Designing an antibody Fv against a Microbacterium LGFP repeat-containing protein

The surface that this antibody covers on its target, an LGFP repeat-containing protein from Microbacterium, is built mostly from loops, with contributions from helices and strands. Prolines, alanines, a tryptophan and other nonpolar residues offer places to pack, while an arginine, a serine, a glutamine and exposed backbone offer polar partners.

Target sequence: SAGPYRANYLAAGGPSGPWGWPTGAAACRLAGGGCTMSFQAGVVAWSTATGSVLIPQILATEWTRRGATDSALGYPTAPATVSGTVTTQRFQNGTLAYDASTKTYS

Starting Fv: VH: EVQLQESGPGLVKPSETLSLTCTVSGDSTGISIWNWIRQPPGRALEWMGYIFDDGTTAYSLSLRSRITISRDTSKNQYSLRLSSVTAADTAMYYCALYVAGGNGLTYWGQGTTVTVSS VL: DIVLTQSPSSLSASVGDRVTITCRASESLSYYYINFLHWFQQKPGKAPKLLIYLASNLQSGVPSRFSGSGSGTDFTLTISSLQPEDFATYYCQQDYGGTLTFGQGTKLEIK

Modelled complex:
Amino acid sequence: SAGPYRANYLAAGGPSGPWGWPTGAAACRLAGGGCTMSFQAGVVAWSTATGSVLIPQILATEWTRRGATDSALGYPTAPATVSGTVTTQRFQNGTLAYDASTKTYS
Amino acid sequence: EVQLQESGPGLVKPSETLSLTCTVSGDSTGISIWNWIRQPPGRALEWMGYIFDDGTTAYSLSLRSRITISRDTSKNQYSLRLSSVTAADTAMYYCALYVAGGNGLTYWGQGTTVTVSS
Amino acid sequence: DIVLTQSPSSLSASVGDRVTITCRASESLSYYYINFLHWFQQKPGKAPKLLIYLASNLQSGVPSRFSGSGSGTDFTLTISSLQPEDFATYYCQQDYGGTLTFGQGTKLEIK
Repeated sequence: SAGPYRANYLAAGGPSGPWGWPTGAAACRLAGGGCTMSFQAGVVAWSTATGSVLIPQILATEWTRRGATDSALGYPTAPATVSGTVTTQRFQNGTLAYDASTKTYS
Repeated sequence: EVQLQESGPGLVKPSETLSLTCTVSGDSTGISIWNWIRQPPGRALEWMGYIFDDGTTAYSLSLRSRITISRDTSKNQYSLRLSSVTAADTAMYYCALYVAGGNGLTYWGQGTTVTVSS
Repeated sequence: DIVLTQSPSSLSASVGDRVTITCRASESLSYYYINFLHWFQQKPGKAPKLLIYLASNLQSGVPSRFSGSGSGTDFTLTISSLQPEDFATYYCQQDYGGTLTFGQGTKLEIK
């Protein structure tokens, strides 16, 4: 259940790292055979294909609304990047972005 | 519901080791962060350190050389040892628990007073 | 360690007053728009009680007259209409970077 997450969380610095402290239990048995787990900074999604990747909470809210791991986007594949007012993250099947200046997703 | 109870000697002599235990009941998850926080009389709260489920610890910079926090996984207990105590270590000592699914340090014991005196 | 400085250190106010308490961090507590700053209430002889988490989220069971705001290094706790039971000491607390620190506290006395 939480096995791969525990090892990956500790490797990322654990409670002392950038994810912050866990805020929810791991949820596994997801589409693609992966898991998610909520932390103070957002949602970490893991699959054997993608490894553990943090989705910052501002993006995780919209990703979850679209169906999370069951969404058309699937699992995140890279850390989010910030350029100006826009935070963007790549997923298996596309990208998700948030523009803080307009408060809109794309 | 999670319940926390501190226990240990209320009086410790200078230069000796302060030792306290926190007993946790009602915790059914394995993802928890166990904290010790103290408060000298009339003074501010001071975080001392935590221990994570896997035994990983973190300690405040000021106490790092004198503190050990450990967990007895078989008893759902965790403990605090603070060596070489002085009168400055006189305080109310709290255990506090961060449980996955919570929003922060929501579970606190009632506290136990430790006095360092000859 | 990150130092948290609260202002004021103490204040007196009347029932019904709007009260604000500030907390300034020695470095930014922000990560991807999440602010790792929390507020606690402590009544004499009692353990602290969590009021606000991650700067602006009201903890379950806490009256809606309490609110939090701020980001980065500057944060505010507001009580919109002070009640007699709000007499307490208030602490901000950060957990950014895996270590925790508390502010020095703000003692609120009811006049």

Numbering is sequential along each chain. Binder residues are marked VH or VL, and unmarked residues belong to the target. All structures and binding effects here are model predictions, so experiments might show something different.

Variant 1. Compared with the starting design, VH p.Phe52Tyr with VL p.Tyr33Ser produces much looser predicted binding. VH Phe52 originally rests against Tyr9, Leu10 and Pro15, and VL Tyr33 against Ile58 and Ala100. The variant cannot be placed reliably, so its contacts are unknown. An added hydroxyl may suit the first nonpolar patch poorly, or serine may be too small to cover the second. Neither substitution is kept.

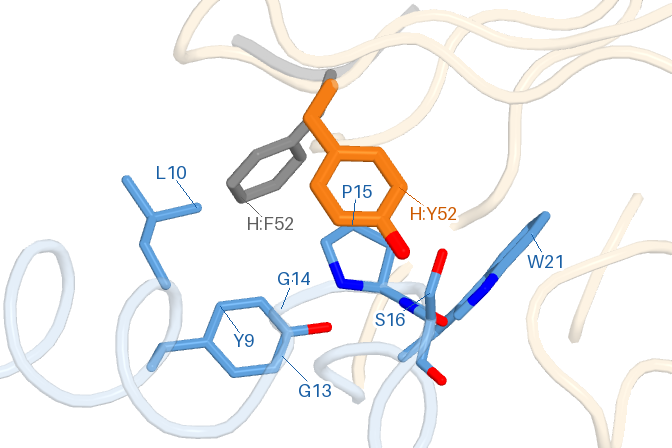
VH p.Phe52Tyr laid onto the earlier pose, with the old side chain gray, the new one orange, and target Tyr9, Leu10, Pro15 and their neighbours blue. These views use one predicted model apiece and draw its polar contacts as dashes; the description keeps to bonds found in a majority of the models.

Variant 2. The predicted status of VL p.Gly97Lys is improved affinity over the starting design. This CDR-L3 position only grazes Ser16, whether it holds glycine or lysine. Lysine adds positive charge and restricts the backbone more than glycine does, but the contacts do not explain the gain. This becomes the best design so far.

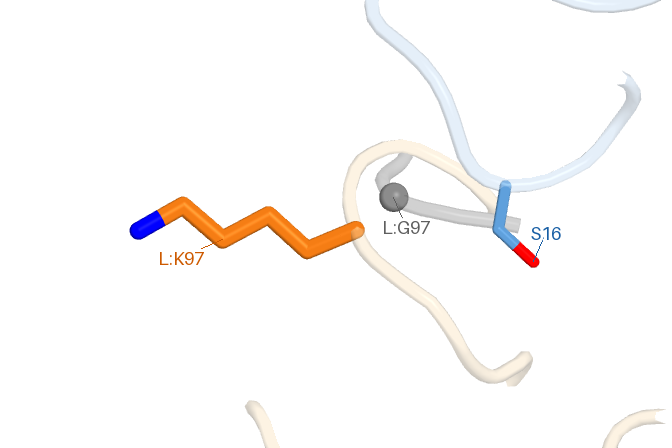
VL p.Gly97Lys, shown with target Ser16.

Variant 3. For VH p.Tyr50Met with VL p.Leu100Thr, the model expects binding to fall sharply. VH Tyr50 in CDR-H2 lies against Pro15 and hydrogen-bonds to the side chain and backbone of Ser16, while VL Leu100 in CDR-L3 meets Trp21. No dependable pose emerges for the variant. Methionine lacks the tyrosine hydroxyl and threonine offers less nonpolar surface than leucine, so either could be responsible. Both are dropped.

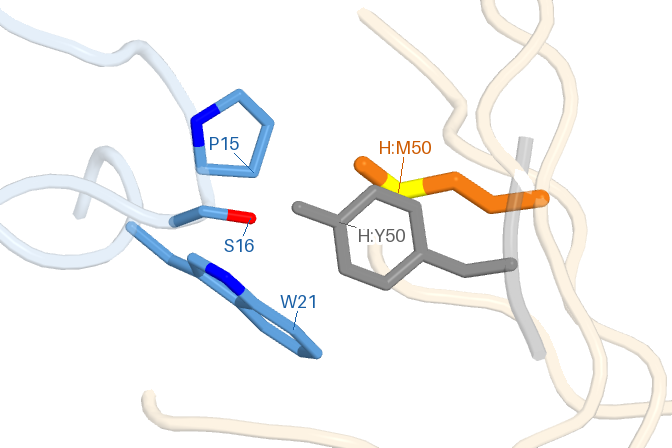
VH p.Tyr50Met laid onto the earlier pose, with target Pro15, Ser16 and Trp21.

Variant 4. With VL p.Tyr32Leu applied, binding is predicted to be roughly maintained. The CDR-L1 tyrosine covers Pro56, Ala80 and Val82 and hydrogen-bonds to the Ala80 backbone, whereas leucine keeps only the Pro56 contact. The tyrosine's longer reach therefore seems dispensable when a nonpolar side chain remains on Pro56. The best design so far retains tyrosine.

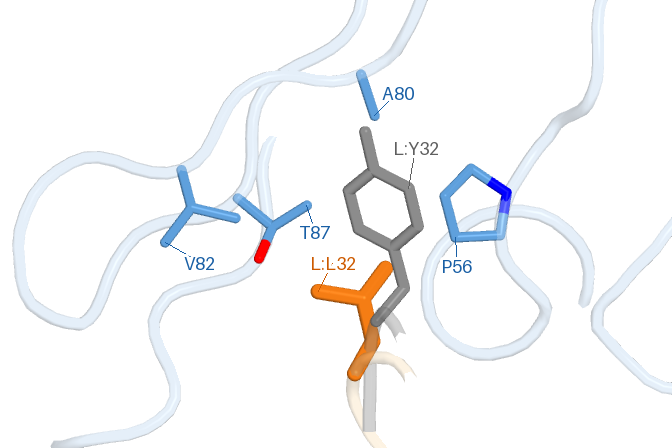
VL p.Tyr32Leu with target Pro56, Ala80, Val82 and Thr87.

Variant 5. When VH p.Asp54Tyr with VL p.Tyr32Arg is examined, the computed result is a large loss of binding relative to the best design so far. Beforehand, VH Asp54 in CDR-H2 touches Leu10, and VL Tyr32 spans Pro56, Ala80 and Val82. The new arrangement is too uncertain to read. Extra bulk near Leu10 or a charge on the nonpolar patch might be unfavorable, and the pair is set aside.

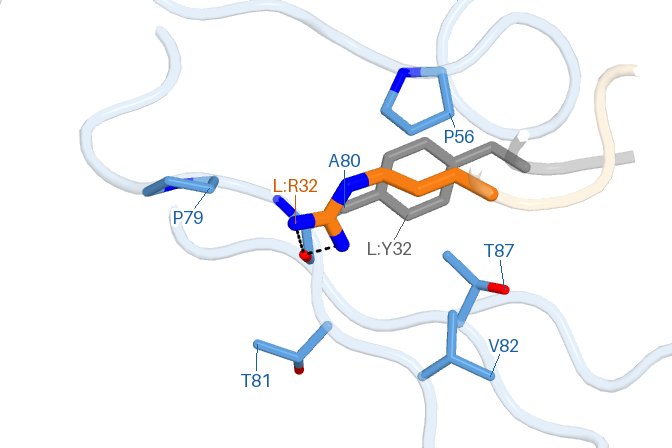
VL p.Tyr32Arg with target residues including Pro56, Ala80 and Val82.

Variant 6. Compared with the best design so far, VH p.Ile33Val produces about equivalent predicted binding. Shortening this CDR-H1 residue preserves its contact with Trp21 but gives up Pro15. Elsewhere, VH Leu105 leaves Trp21 and VH Tyr50 gains a hydrogen bond to the Pro15 backbone, so the changes may offset one another. Isoleucine stays.

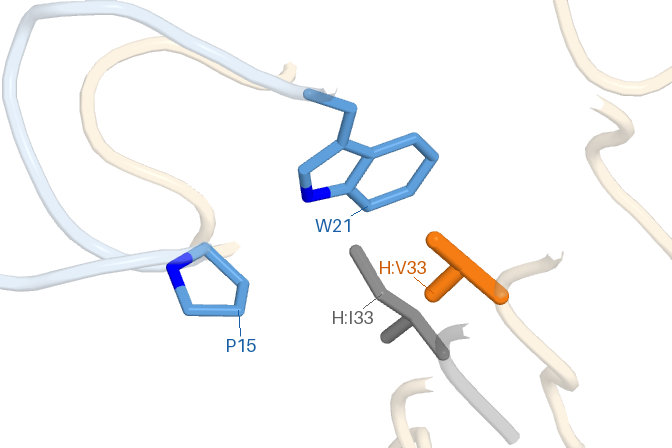
VH p.Ile33Val with target Pro15 and Trp21.

Variant 7. The predicted status of VH p.Phe52Met with VL p.Leu54Ile is greatly diminished affinity. The CDR-H2 phenylalanine sits on Tyr9, Leu10 and Pro15, and the CDR-L2 leucine on Gln40, but their replacements yield no trustworthy pose. Together with variant 1, this suggests that the first patch prefers a plain aromatic ring, although a second substitution clouds each comparison. Neither change is carried forward.

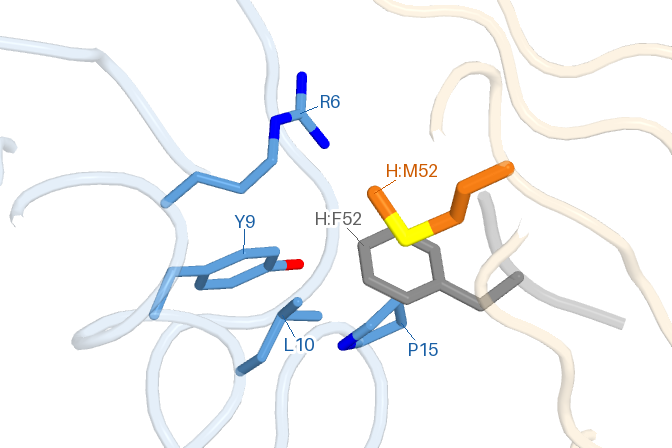
VH p.Phe52Met with target Arg6, Tyr9, Leu10 and Pro15.

Variant 8. For VL p.Ile34Asp with VL p.Tyr96Arg, the model expects binding to fall steeply. VL Ile34 in CDR-L1 contacts Ala41 and Gln57, while VL Tyr96 in CDR-L3 has no consistent target partner. The variant's placement is uncertain. Burying a carboxylate against alanine would plausibly be costly, but this pair alone cannot separate the two effects. The variant is discarded.

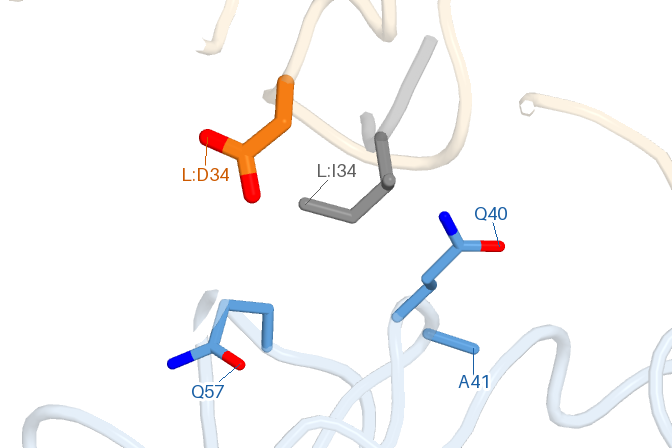
VL p.Ile34Asp with target Gln40, Ala41 and Gln57.

Variant 9. With VL p.Asp95Asn and VL p.Thr99Leu applied in CDR-L3, predicted binding is greatly enhanced. VL Asn95 keeps the aspartate's hydrogen bond to Gln40 and also settles against Trp21, where a neutral amide may be easier to bury than a charge. VL position 99 has no lasting target contact before or after, though it could influence the loop's shape. The gain belongs to the pair, and both enter the best design so far.

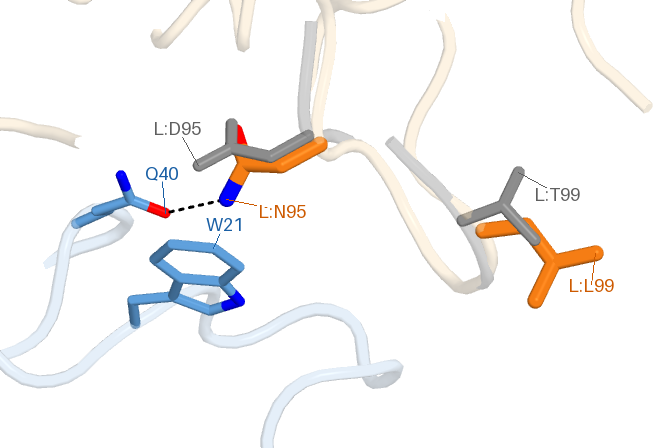
VL p.Asp95Asn and VL p.Thr99Leu with target Trp21 and Gln40.

Variant 10. Examining VH p.Ile31Val with VL p.Tyr32Gly gives a large loss in modelled binding. In CDR-H1, valine retains the isoleucine's contact with Pro22 but no longer reaches Met37. In CDR-L1, glycine abandons Ala80 and Val82 and scarcely meets Pro56, which leucine still covers in variant 4. Both remove nonpolar packing, a likely cause of the decline, and neither is kept.

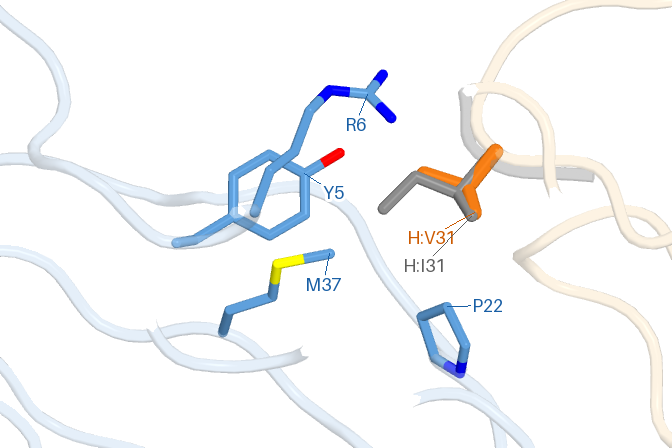
VH p.Ile31Val with target Tyr5, Arg6, Pro22 and Met37.

Variant 11. Compared with the best design so far, VH p.Ile31Ser with VL p.Phe36Ala produces much looser predicted binding. Serine trades packing against Pro22 and Met37 for a hydrogen bond to Arg6. In CDR-L1, the phenylalanine covers Gly20, Gln40 and Ala41, whereas alanine merely brushes Gln40. The binder shifts, gaining some packing elsewhere but losing hydrogen bonds to the Ser16 and Thr23 backbones. The new contacts apparently cannot replace the old, and the pair is rejected.

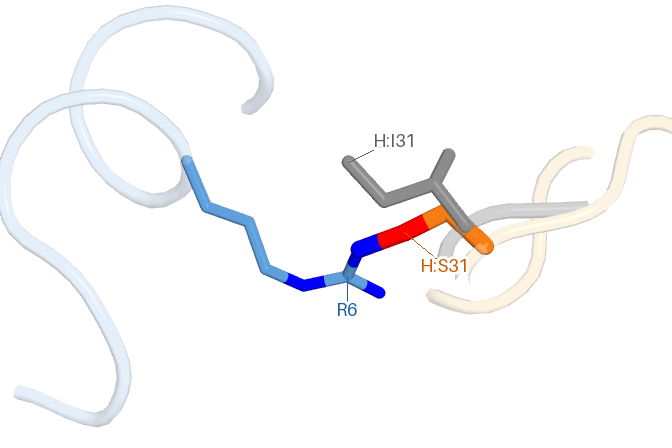
VH p.Ile31Ser with target Arg6, the old binder laid onto the new pose.

Variant 12. The predicted status of VL p.Ile34Thr with VL p.Tyr96Arg is improved affinity. Threonine preserves the isoleucine's contact with Ala41, and arginine just reaches Pro18 from a position previously without a steady partner. These small changes leave the gain unexplained. Because the same arginine appears in variant 8, aspartate at VL position 34 is the likelier problem there, although the two backgrounds differ. Both substitutions join the best design so far.

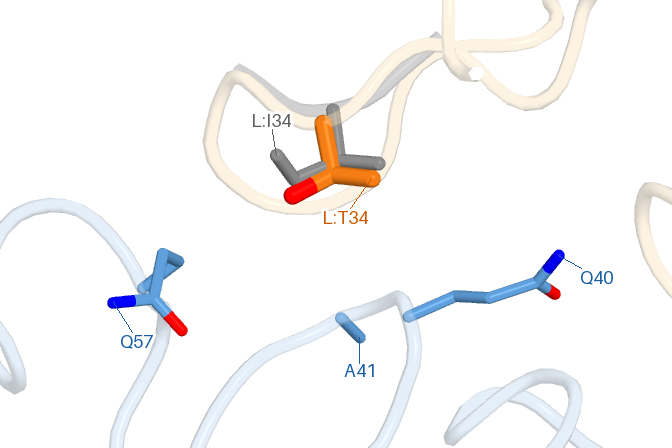
VL p.Ile34Thr with target Gln40, Ala41 and Gln57.

Variant 13. For VL p.Phe36Trp, the model expects binding to fall markedly. The larger ring still meets Gln40 but contacts Thr23 in place of Gly20 and Ala41. VL Tyr31 also loses Leu54, and VL Tyr32 loses its packing and hydrogen bond at Ala80, although VH gains some packing. This lone substitution suggests that tryptophan fits the site poorly and disturbs the rest of CDR-L1. Phenylalanine stays.

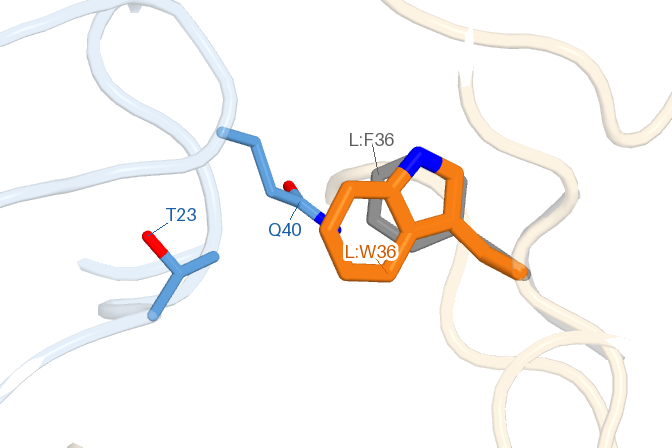
VL p.Phe36Trp with target Thr23 and Gln40, the old binder laid onto the new pose.

Variant 14. With VH p.Tyr50Phe and VL p.Phe36Asp applied, binding is expected to be greatly reduced. VH Phe50 lies against Pro15 and Trp21 but, lacking the hydroxyl, forfeits hydrogen bonding to Ser16. VL Asp36 keeps Gln40 while losing Gly20 and Ala41, and the binder moves on the target. Either the missing hydroxyl or a charge replacing a nonpolar ring could account for the loss. Both changes are dropped.

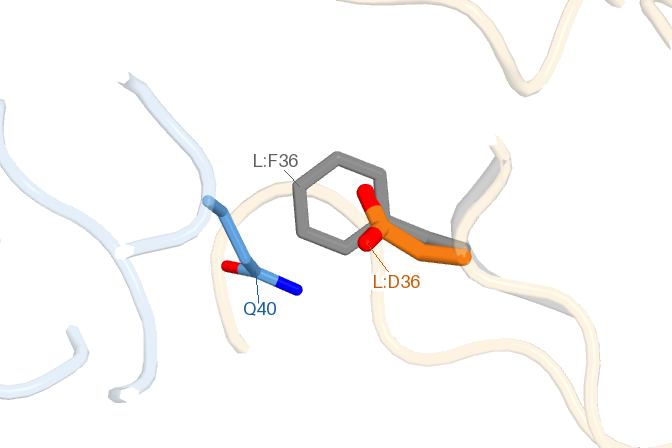
VL p.Phe36Asp with target Gln40, the old binder laid onto the new pose.

Variant 15. When VH p.Gly102Lys with VL p.Tyr32Glu is examined, the computed result is a large loss of binding. The CDR-H3 glycine skims Pro22 and Thr23, while lysine finds no stable partner. Glutamate keeps only Pro56 of the tyrosine's contacts, and VL Tyr33 gains a hydrogen bond to Thr87. Leucine has the same reduced footprint in variant 4 without a penalty, so the glutamate's charge or the loss of glycine may matter more. Neither is adopted.

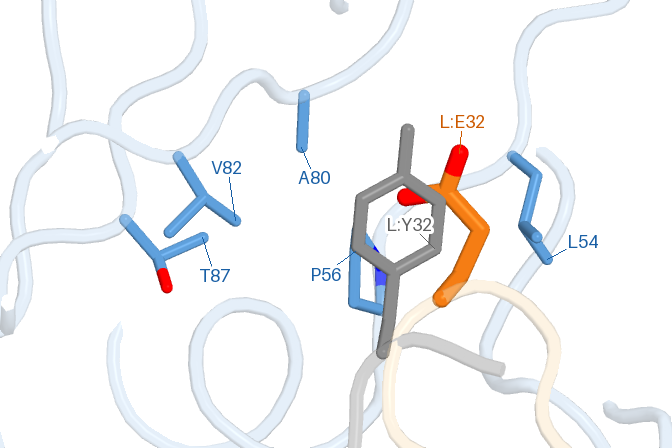
VL p.Tyr32Glu with target Leu54, Pro56, Ala80, Val82 and Thr87.

Variant 16. Compared with the best design so far, VL p.Tyr33His with VL p.Phe36Met produces looser predicted binding. Histidine holds Ile58 but loses Ala100, and methionine holds Gly20 and Ala41 but loses Gln40. The decline is milder than in the other variants that replace VL Phe36, perhaps because methionine still covers those small residues. The pair is not retained.

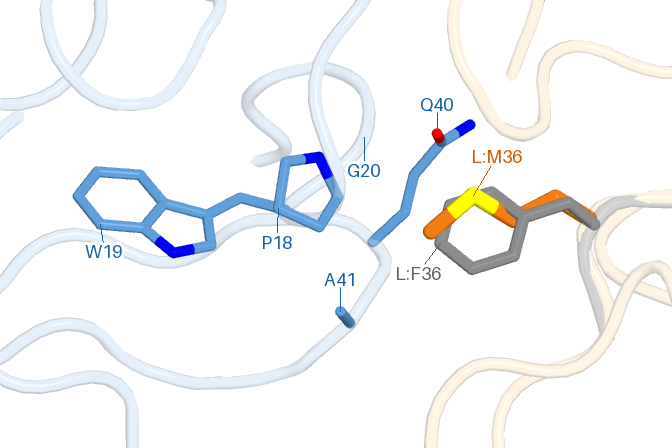
VL p.Phe36Met with target Pro18, Trp19, Gly20, Gln40 and Ala41.

The best design overall is variant 12, predicted to bind far better than the start. It leaves VH unchanged and carries VL p.Ile34Thr, p.Asp95Asn, p.Tyr96Arg, p.Gly97Lys and p.Thr99Leu.

Final Fv: VH: EVQLQESGPGLVKPSETLSLTCTVSGDSTGISIWNWIRQPPGRALEWMGYIFDDGTTAYSLSLRSRITISRDTSKNQYSLRLSSVTAADTAMYYCALYVAGGNGLTYWGQGTTVTVSS VL: DIVLTQSPSSLSASVGDRVTITCRASESLSYYYTNFLHWFQQKPGKAPKLLIYLASNLQSGVPSRFSGSGSGTDFTLTISSLQPEDFATYYCQQNRKGLLTFGQGTKLEIK

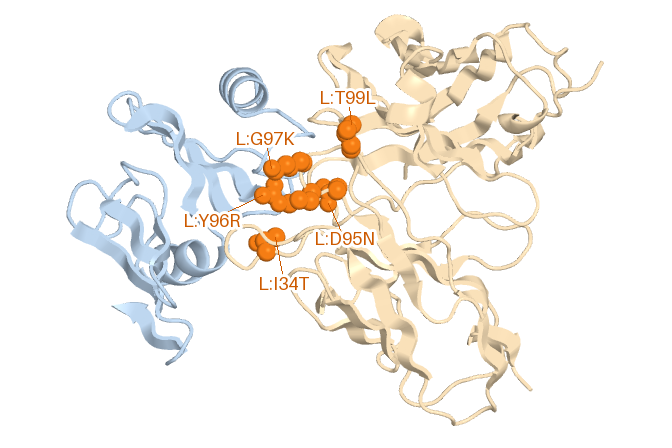
The whole final complex, with the target pale blue, the binder pale orange and the side chains that differ from the start as orange spheres.

Against this target, the predictions favor close nonpolar packing supported by well-placed polar groups. On VH, that means Ile31 against Pro22 and Met37, Phe52 against Tyr9, Leu10 and Pro15, and Tyr50 with its hydroxyl at Ser16, though the evidence for each comes from paired substitutions. VH position 33 accepts isoleucine or valine beside Trp21. The modelled interface also includes a salt bridge from VH Asp53 to Arg6, VH Tyr98 on Trp21 and Pro22, and VL Tyr31 on Pro18, Ala41 and Leu54, all untested by substitution.

On VL, the predictions favor phenylalanine at position 36 over Gly20, Gln40 and Ala41, tyrosine or leucine at position 32 on Pro56, and an uncharged residue at position 34. They also support keeping VL Tyr33 and VL Leu100, and a CDR-L3 with neutral VL Asn95 bonded to Gln40, accompanied by VL Arg96, VL Lys97 and VL Leu99, which make little or no direct contact. The clearest thing to avoid is enlarging VL Phe36 to tryptophan. The paired variants further argue against charges at VL positions 32, 34 and 36, and against cutting the main packing residues down to glycine, alanine or serine.